# Mutating a minibinder against holo-[acyl-carrier-protein] synthase

A methionine lay at the heart of the binding site on Proteocatella holo-[acyl-carrier-protein] synthase, offering a flexible, nonpolar side chain from a β-strand. All structures and binding effects described here were computed, not measured.

Target sequence: MAVFGVGTDIIEIERISDILSRGDRFLDRVLTANEREYLRERGMKHESVASMWCAKEAVAKALGTGIRGFEMKDIEIIHDDLGKPAVLLHSGASETAERLGAGSILLSISHCRQYAVAMCVIEKREGAL

Starting minibinder, 81 residues: SDYTLTVTMDEDGTVTLTLEEEDKTVTITFSKDGDDFKFKAKINGAEDEVEMYDPDNESAKNMYKALAKAAGESVEKVVNQ

Backbone model:
């Protein structure tokens, strides 16, 4: 497996709790409609919001944030039937990944009471050097 | 903003990923715990480490393999914005 890029991020869950206590502007700016619905159906748990933020940051870092024309909403975190997270790229993020030869995106997310953390590895597209 | 991401592996196979930004340093280490992978994270050299299990152990295993290979190839990546 050839590596295209690697990224990580970590955040205190209480920081997210503080932001959410002040209204929805953060959620409106950062999350897609699907992501908001997913979280809402599960009680809008603060560790889940923090996890999603960290995941987006890790993916952005793995793509190389110095070359982009995209927003955090363009990096969507989705879940399969077993709750396993995966990444869907839209618009400028998708275009950047295609242009640079980025392939599959591996995502790992964890949390404890205090922190959420995410780690992303992007593989080179098959045939890219 | 600019950041540096470094991947290294020590003699016992522990892989370390270090993120350096203007005002933040994050270190994540990946090590085996039996059949599972455990990672610990520190922010800005904080004394408190967060010990966490990856909720998807198969992805953690694949990440470890990829990172170990990258570290063995002496990969260093600097991204400027």
């Amino acid at each position: 497996m050839a590596v295209f890029g690697v990224g990580t991020d970590i955040i205190e869950i209480e920081r997210i709790s503080d932001i959410l206590s002040r209204g929805d502007r953060f959620l409106d700016r950062v999350l897609t409609a699907n992501e908001r619905e997913y979280l809402r159906e599960r009680g809008m748990k603060h560790e889940s919001v923090a996890s999603m933020w960290c995941a987006k940051e890790a993916v952005a870092k793995a793509l190389g944030t110095g070359i982009r024309g995209f927003e955090m909403k363009d990096i969507e975190i989705i879940h399969d039937d077993l709750g396993k997270p995966a990444v869907l790229l839209h618009s400028g993020a998708s275009e950047t990944a295609e242009r640079l030869g980025a392939g599959s995106i591996l995502l790992s997310i964890s949390h404890c009471r205090q922190y959420a953390v995410a780690m992303c590895v992007i593989e080179k597209r098959e045939g890219a050097l | 903003s600019d950041y540096t991401l470094t991947v290294t592996m020590d003699e016992d196979g522990t892989v370390t990923l270090t993120l350096e930004e203007e005002d933040k340093t994050v270190t994540i280490t990946f090590s085996k715990d039996g059949d599972d992978f455990k990672f610990k994270a520190k922010i800005n050299g904080a004394e408190d480490e967060v010990e966490m299990y990856d909720p998807d152990n198969e992805s953690a295993k694949n990440m470890y393999k990829a990172l170990a290979k990258a570290a063995g190839e002496s990969v260093e990546k600097v991204v400027n914005q």

That methionine, target M119, touched binder strand residues L17 and F30 and helix residues M63 and L67. Elsewhere, binder E21 formed a salt bridge with target K61. Each mutant was compared with the reference, meaning the best design up to that point.

## Y53R and M63H

This mutant scored far below the starting design. Binder loop residue Y53 had only grazed target S110, whereas M63 had nestled against target L106–S108 and M119–V121. Polar histidine probably suited that largely nonpolar patch poorly, but the mutant could not be placed reliably, and neither mutation was isolated.

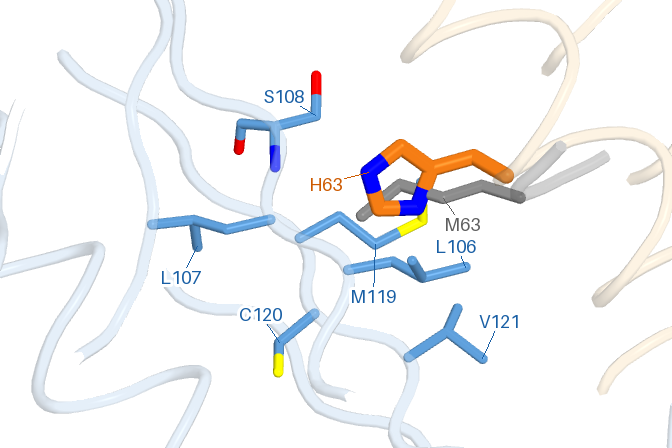
M63H beside target L106–S108 and M119–V121, with the old side chain gray, the new one orange and target residues blue. Only one of the repeated predictions is pictured each time, with dashes for its possible hydrogen bonds; a bond that most other predictions lack is treated as absent in the text.

## P55M

Predicted affinity increased with P55M, which became the reference. The binder's loop proline had hardly reached target S110, while the longer methionine rested against target S108. Binder K69 and E73 also gained hydrogen bonds to the backbone of target M1 and V3, so a wider adjustment may have helped, despite some lost packing on target M119.

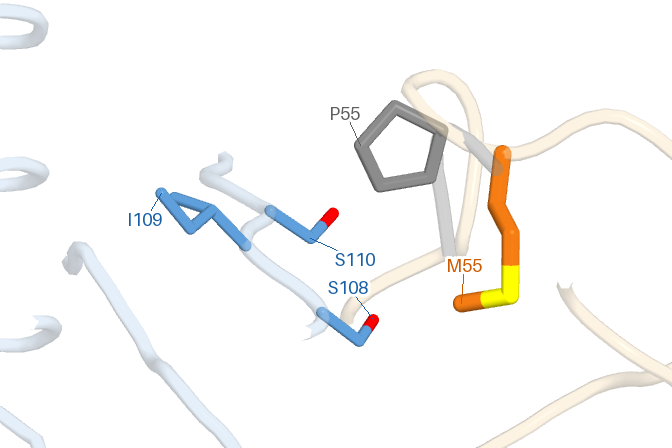
P55M with target S108, I109 and S110.

## A70P

A70P was predicted to destabilize the complex greatly. Binder A70 had touched target V3; proline made no lasting contact, and binder E73 lost its hydrogen bond to that valine. Proline lacks a backbone amide hydrogen and probably disturbed the binder's helix.

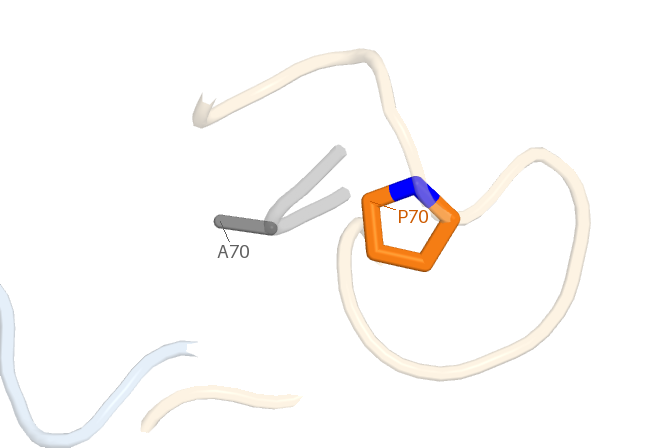
A70P, with the old binder superimposed on the new pose.

## K69E

K69E scored below the reference. The binder's helix lysine had lain along target M1, A2 and V3 and hydrogen-bonded to the M1 backbone. Glutamate, shorter and unable to donate such a bond, only skimmed M1 and A2.

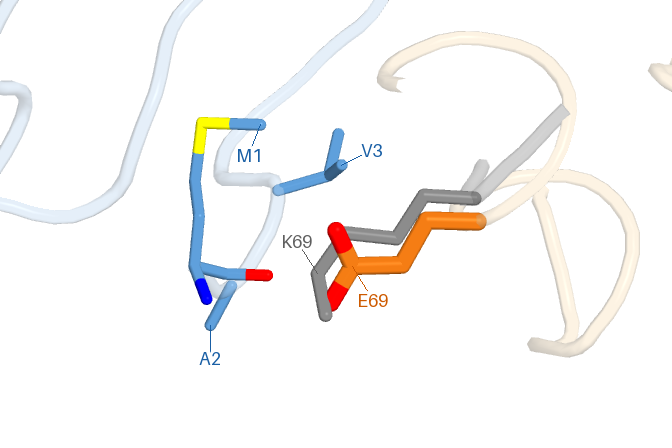
K69E with target M1, A2 and V3.

## M63L

With M63L, predicted affinity decreased sharply. Binder M63 had stretched from target M119 across to L106, L107 and S108, whereas leucine reached only M119 and V121. Both side chains are hydrophobic, suggesting that methionine's unbranched reach between strands was what mattered.

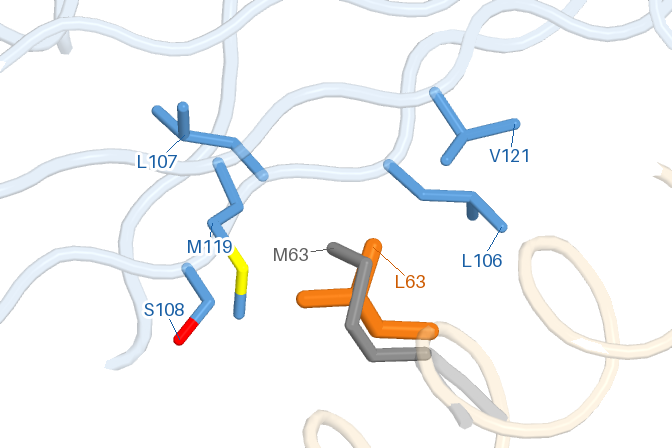
M63L with target L106–S108, M119 and V121.

## D48Y, S59Y and V79Y

The triple-tyrosine mutant scored far below the reference. In the binder's loops, D48 had lacked a steady partner and V79 had grazed target G64; its helix residue S59 had brushed target K84. No dependable binding arrangement emerged, leaving the cause unexplained.

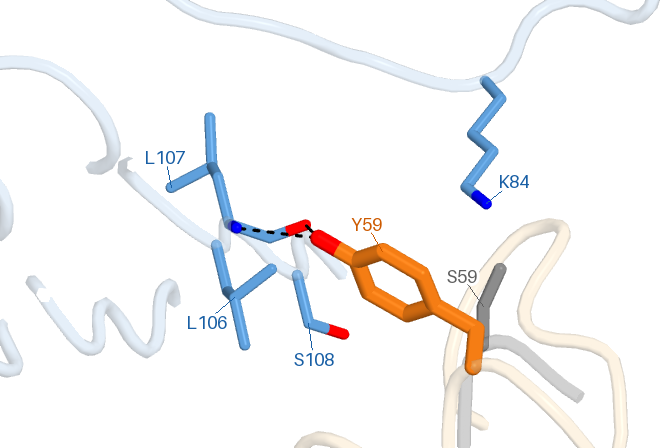
S59Y with target K84 and L106–S108.

## Y53K, L67M and V78Y

Together, these mutations were predicted to stabilize the complex, and all were carried forward. In the binder's helix, M67 kept leucine's contact with target V121 and also reached V6. In its loops, position 53 stayed marginal and position 78 stayed unengaged, while D54 regained a hydrogen bond to target S108. Methionine's added nonpolar contact was a plausible contributor, though untested alone.

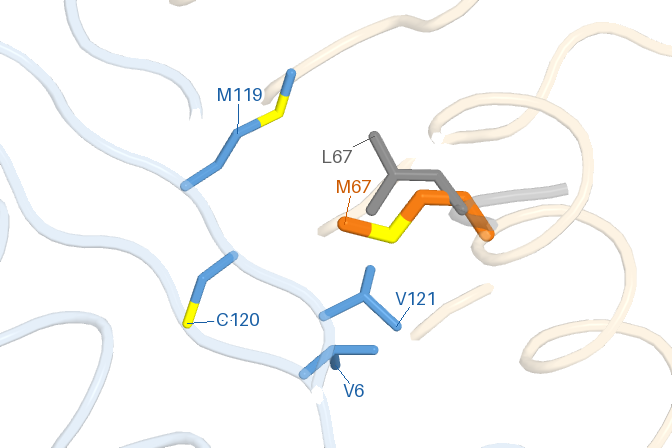
L67M with target V6 and M119–V121.

## V50I and N62K

This pair scored above the reference and replaced it. Binder loop residue I50 retained valine's contacts with target C112 and V117 but not H111. On the binder's helix, K62 leaned against target L106, which asparagine had scarcely reached. Lysine's long hydrocarbon stem may have suited that leucine, but either mutation could have supplied the gain.

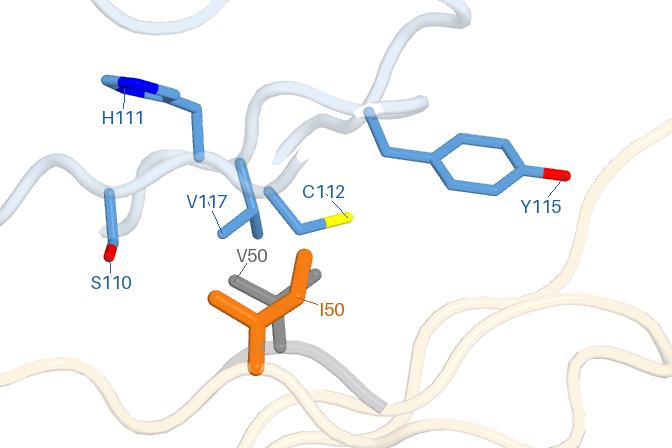
V50I with target S110–C112, Y115 and V117.

## S59T, A66L and M67L

Predicted affinity decreased with these three helix mutations. Binder L66 added target V3 and E123 to alanine's contacts, and L67 added target M119 and V121. However, T59 lost serine's hydrogen bond to target K84, and binder F39 and M52 left target M119. The new packing may have come at the expense of better existing contacts.

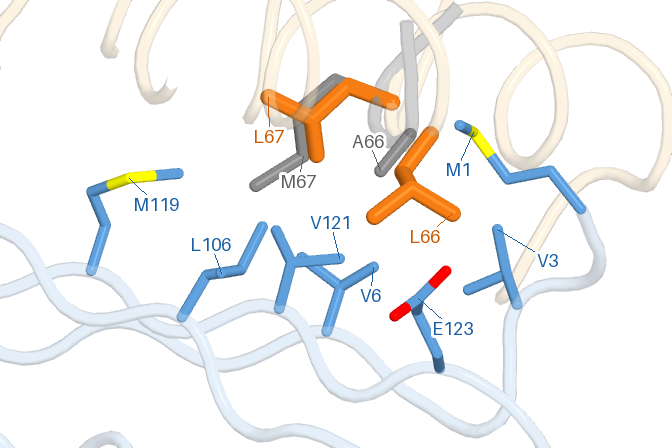
A66L and M67L with target residues including V3, V6, M119, V121 and E123.

## E51K and A70V

This mutant was predicted to destabilize the complex severely. Binder loop residue K51 turned a glancing contact with target S110 into a backbone hydrogen bond, and V70 sat more firmly on target V3. Losses elsewhere may have outweighed both: binder M52 left target I109 and M119, and binder D54 lost its hydrogen bond to target S108.

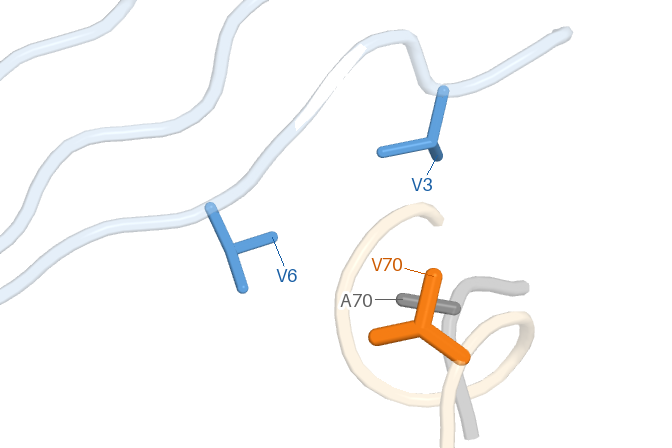
A70V with target V3 and V6.

## K62M, M67V and K69I

These helix mutations scored below the reference. Binder I69 added target V3 to lysine's contact with M1, but M62 only brushed target L106, and V67 no longer reached target V6. Valine, short and β-branched, may have fitted this helical position poorly, although its effect was not separated.

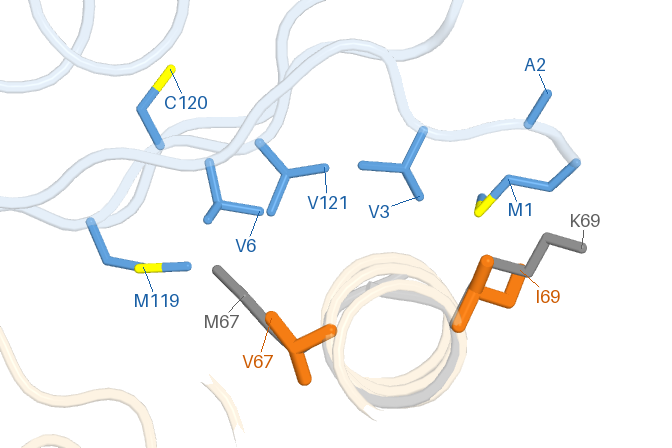
K69I and M67V with target M1–V3, V6 and M119–V121.

## V79I

V79I left predicted affinity essentially unchanged and was not kept. The binder's loop valine had skirted target G64–G66, and isoleucine held no steady contact, so there was apparently little to lose.

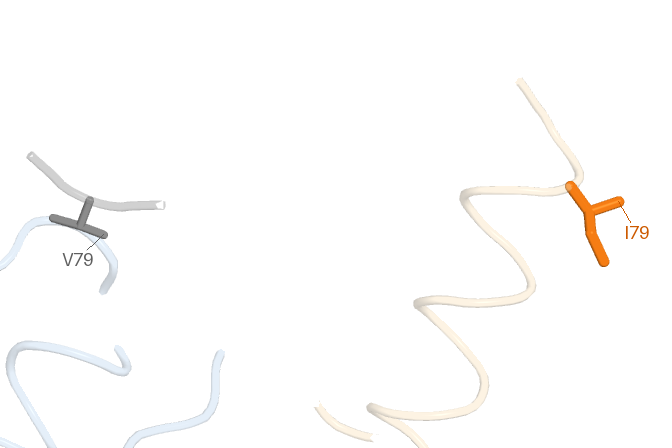
V79I, with the old binder overlaid on the new pose.

## K69Q

K69Q scored about level with the reference, which stayed in place. Binder K69 had rested on target M1; glutamine hydrogen-bonded to that residue's backbone and touched target V3. Glutamine is neutral and can donate hydrogen bonds, which may explain why it was tolerated where glutamate had not been.

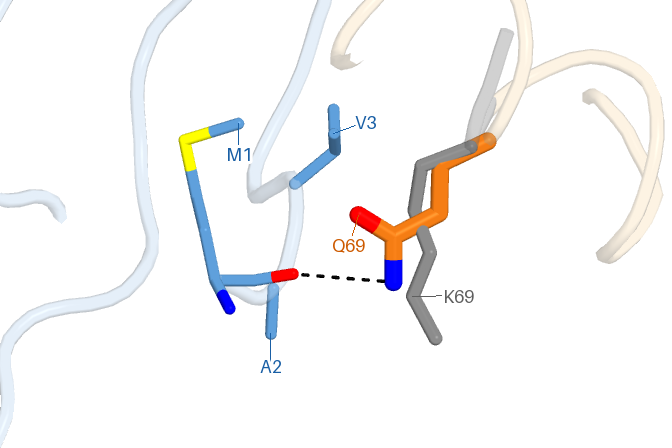
K69Q with target M1, A2 and V3.

## I43M, D54N and M67L

Predicted affinity decreased steeply for this combination. Binder strand residue M43 preserved the contacts with target I10 and Y115, and L67 again added target M119 and V121. Binder loop residue N54 kept aspartate's hydrogen bond to the target I109 backbone but lost the one to S108, along with packing on both. Charged aspartate may be the better acceptor for that serine, although M67L had also appeared in an earlier decline.

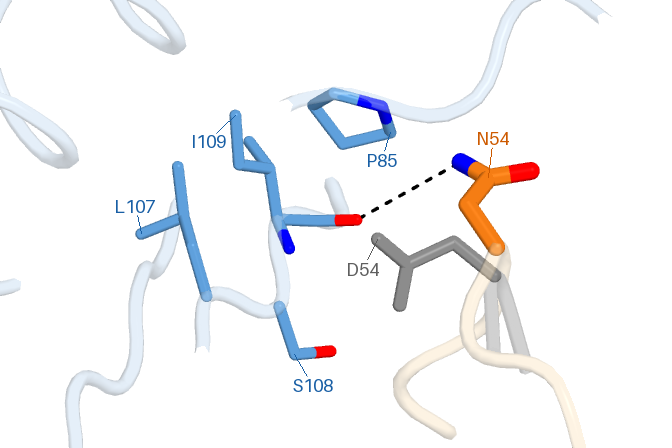
D54N with target P85 and L107–I109.

## F30W, I43L and A70L

This mutant scored roughly the same as the reference and was not adopted. On the binder's strands, W30 stayed on target M119, while L43 kept target I10 but lost Y115. In its helix, L70 settled onto target V3 and V6, which alanine had only grazed. Gains and losses may have cancelled.

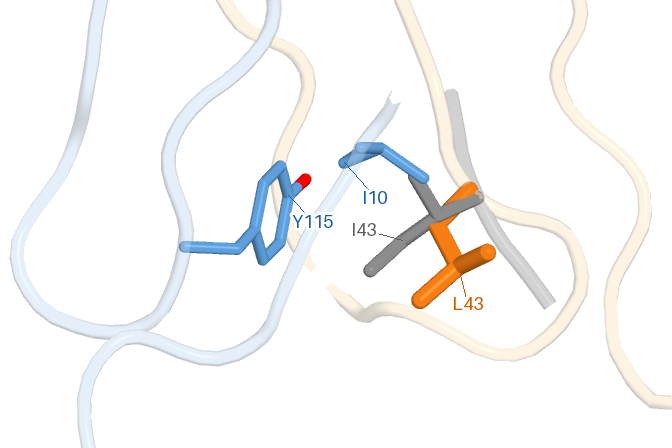
I43L with target I10 and Y115.

## V26L

V26L was predicted to stabilize the complex and became the reference. On the binder's third strand, valine had touched only target I10, whereas leucine also reached T8, D9 and V117. The extra carbon probably filled space over the target's sheet.

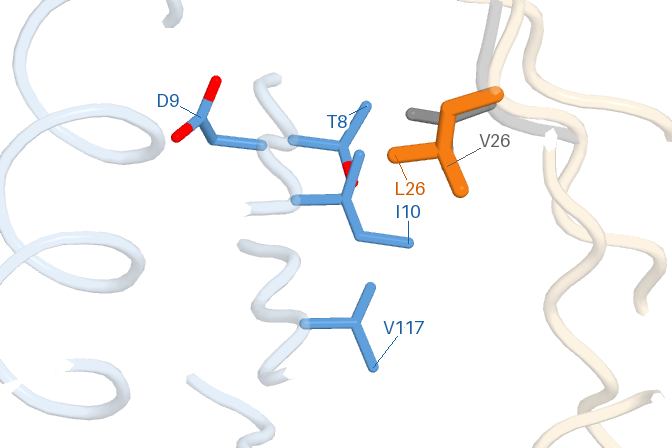
V26L with target T8, D9, I10 and V117.

## E22D, K69Q and K77E

Predicted affinity hardly moved with these mutations, and none was retained. Binder loop position 22 had no stable partner before or after, Q69 touched target V3 as lysine had, and loop residue E77 gave up only a fleeting contact with V3.

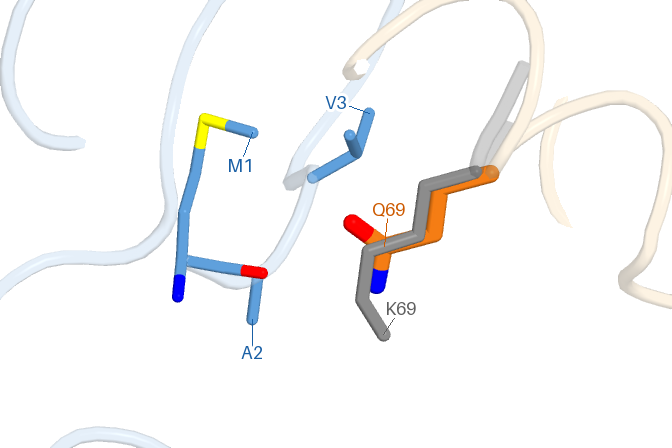
K69Q beside target M1, A2 and V3.

## The final design and what the predictions favored

The best design carried V26L, V50I, Y53K, P55M, N62K, L67M and V78Y, and scored far above the start, with a confidently modelled interface.

Final sequence: SDYTLTVTMDEDGTVTLTLEEEDKTLTITFSKDGDDFKFKAKINGAEDEIEMKDMDNESAKKMYKAMAKAAGESVEKYVNQ

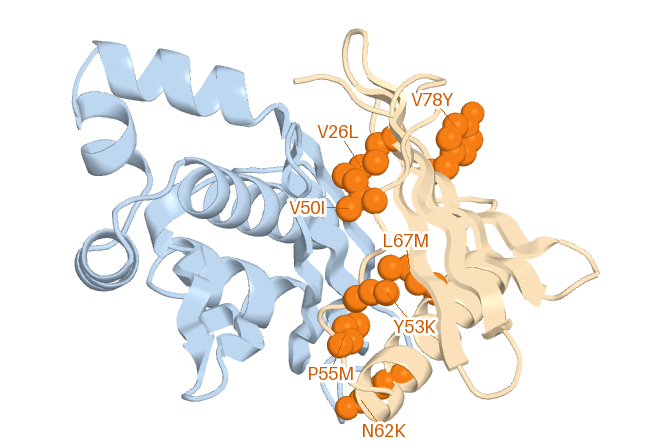
The final complex, with the target pale blue, the binder pale orange and side chains that differ from the start as orange spheres.

The predictions favored long nonpolar side chains over the target's sheet. Binder M52 and M63 spanned neighbouring target strands, joining I28, F30 and F39 around target M119. Binder L26, I43 and I50 covered the patch around target I10 and V117. Single mutations supported leucine at binder position 26 and methionine at 55 and 63, whereas I50, K62 and M67 were supported only in combinations.

Among polar contacts, the favored designs kept an acceptor, binder D54, against target S108, and the final model paired binder E21 with target K61. Near the target's N-terminus, binder position 69 accepted lysine or glutamine.

The predictions disfavored proline at binder position 70, glutamate at 69 and even the conservative leucine at 63. They also weighed against combinations that added local packing while loosening binder M52 or D54 from the sheet.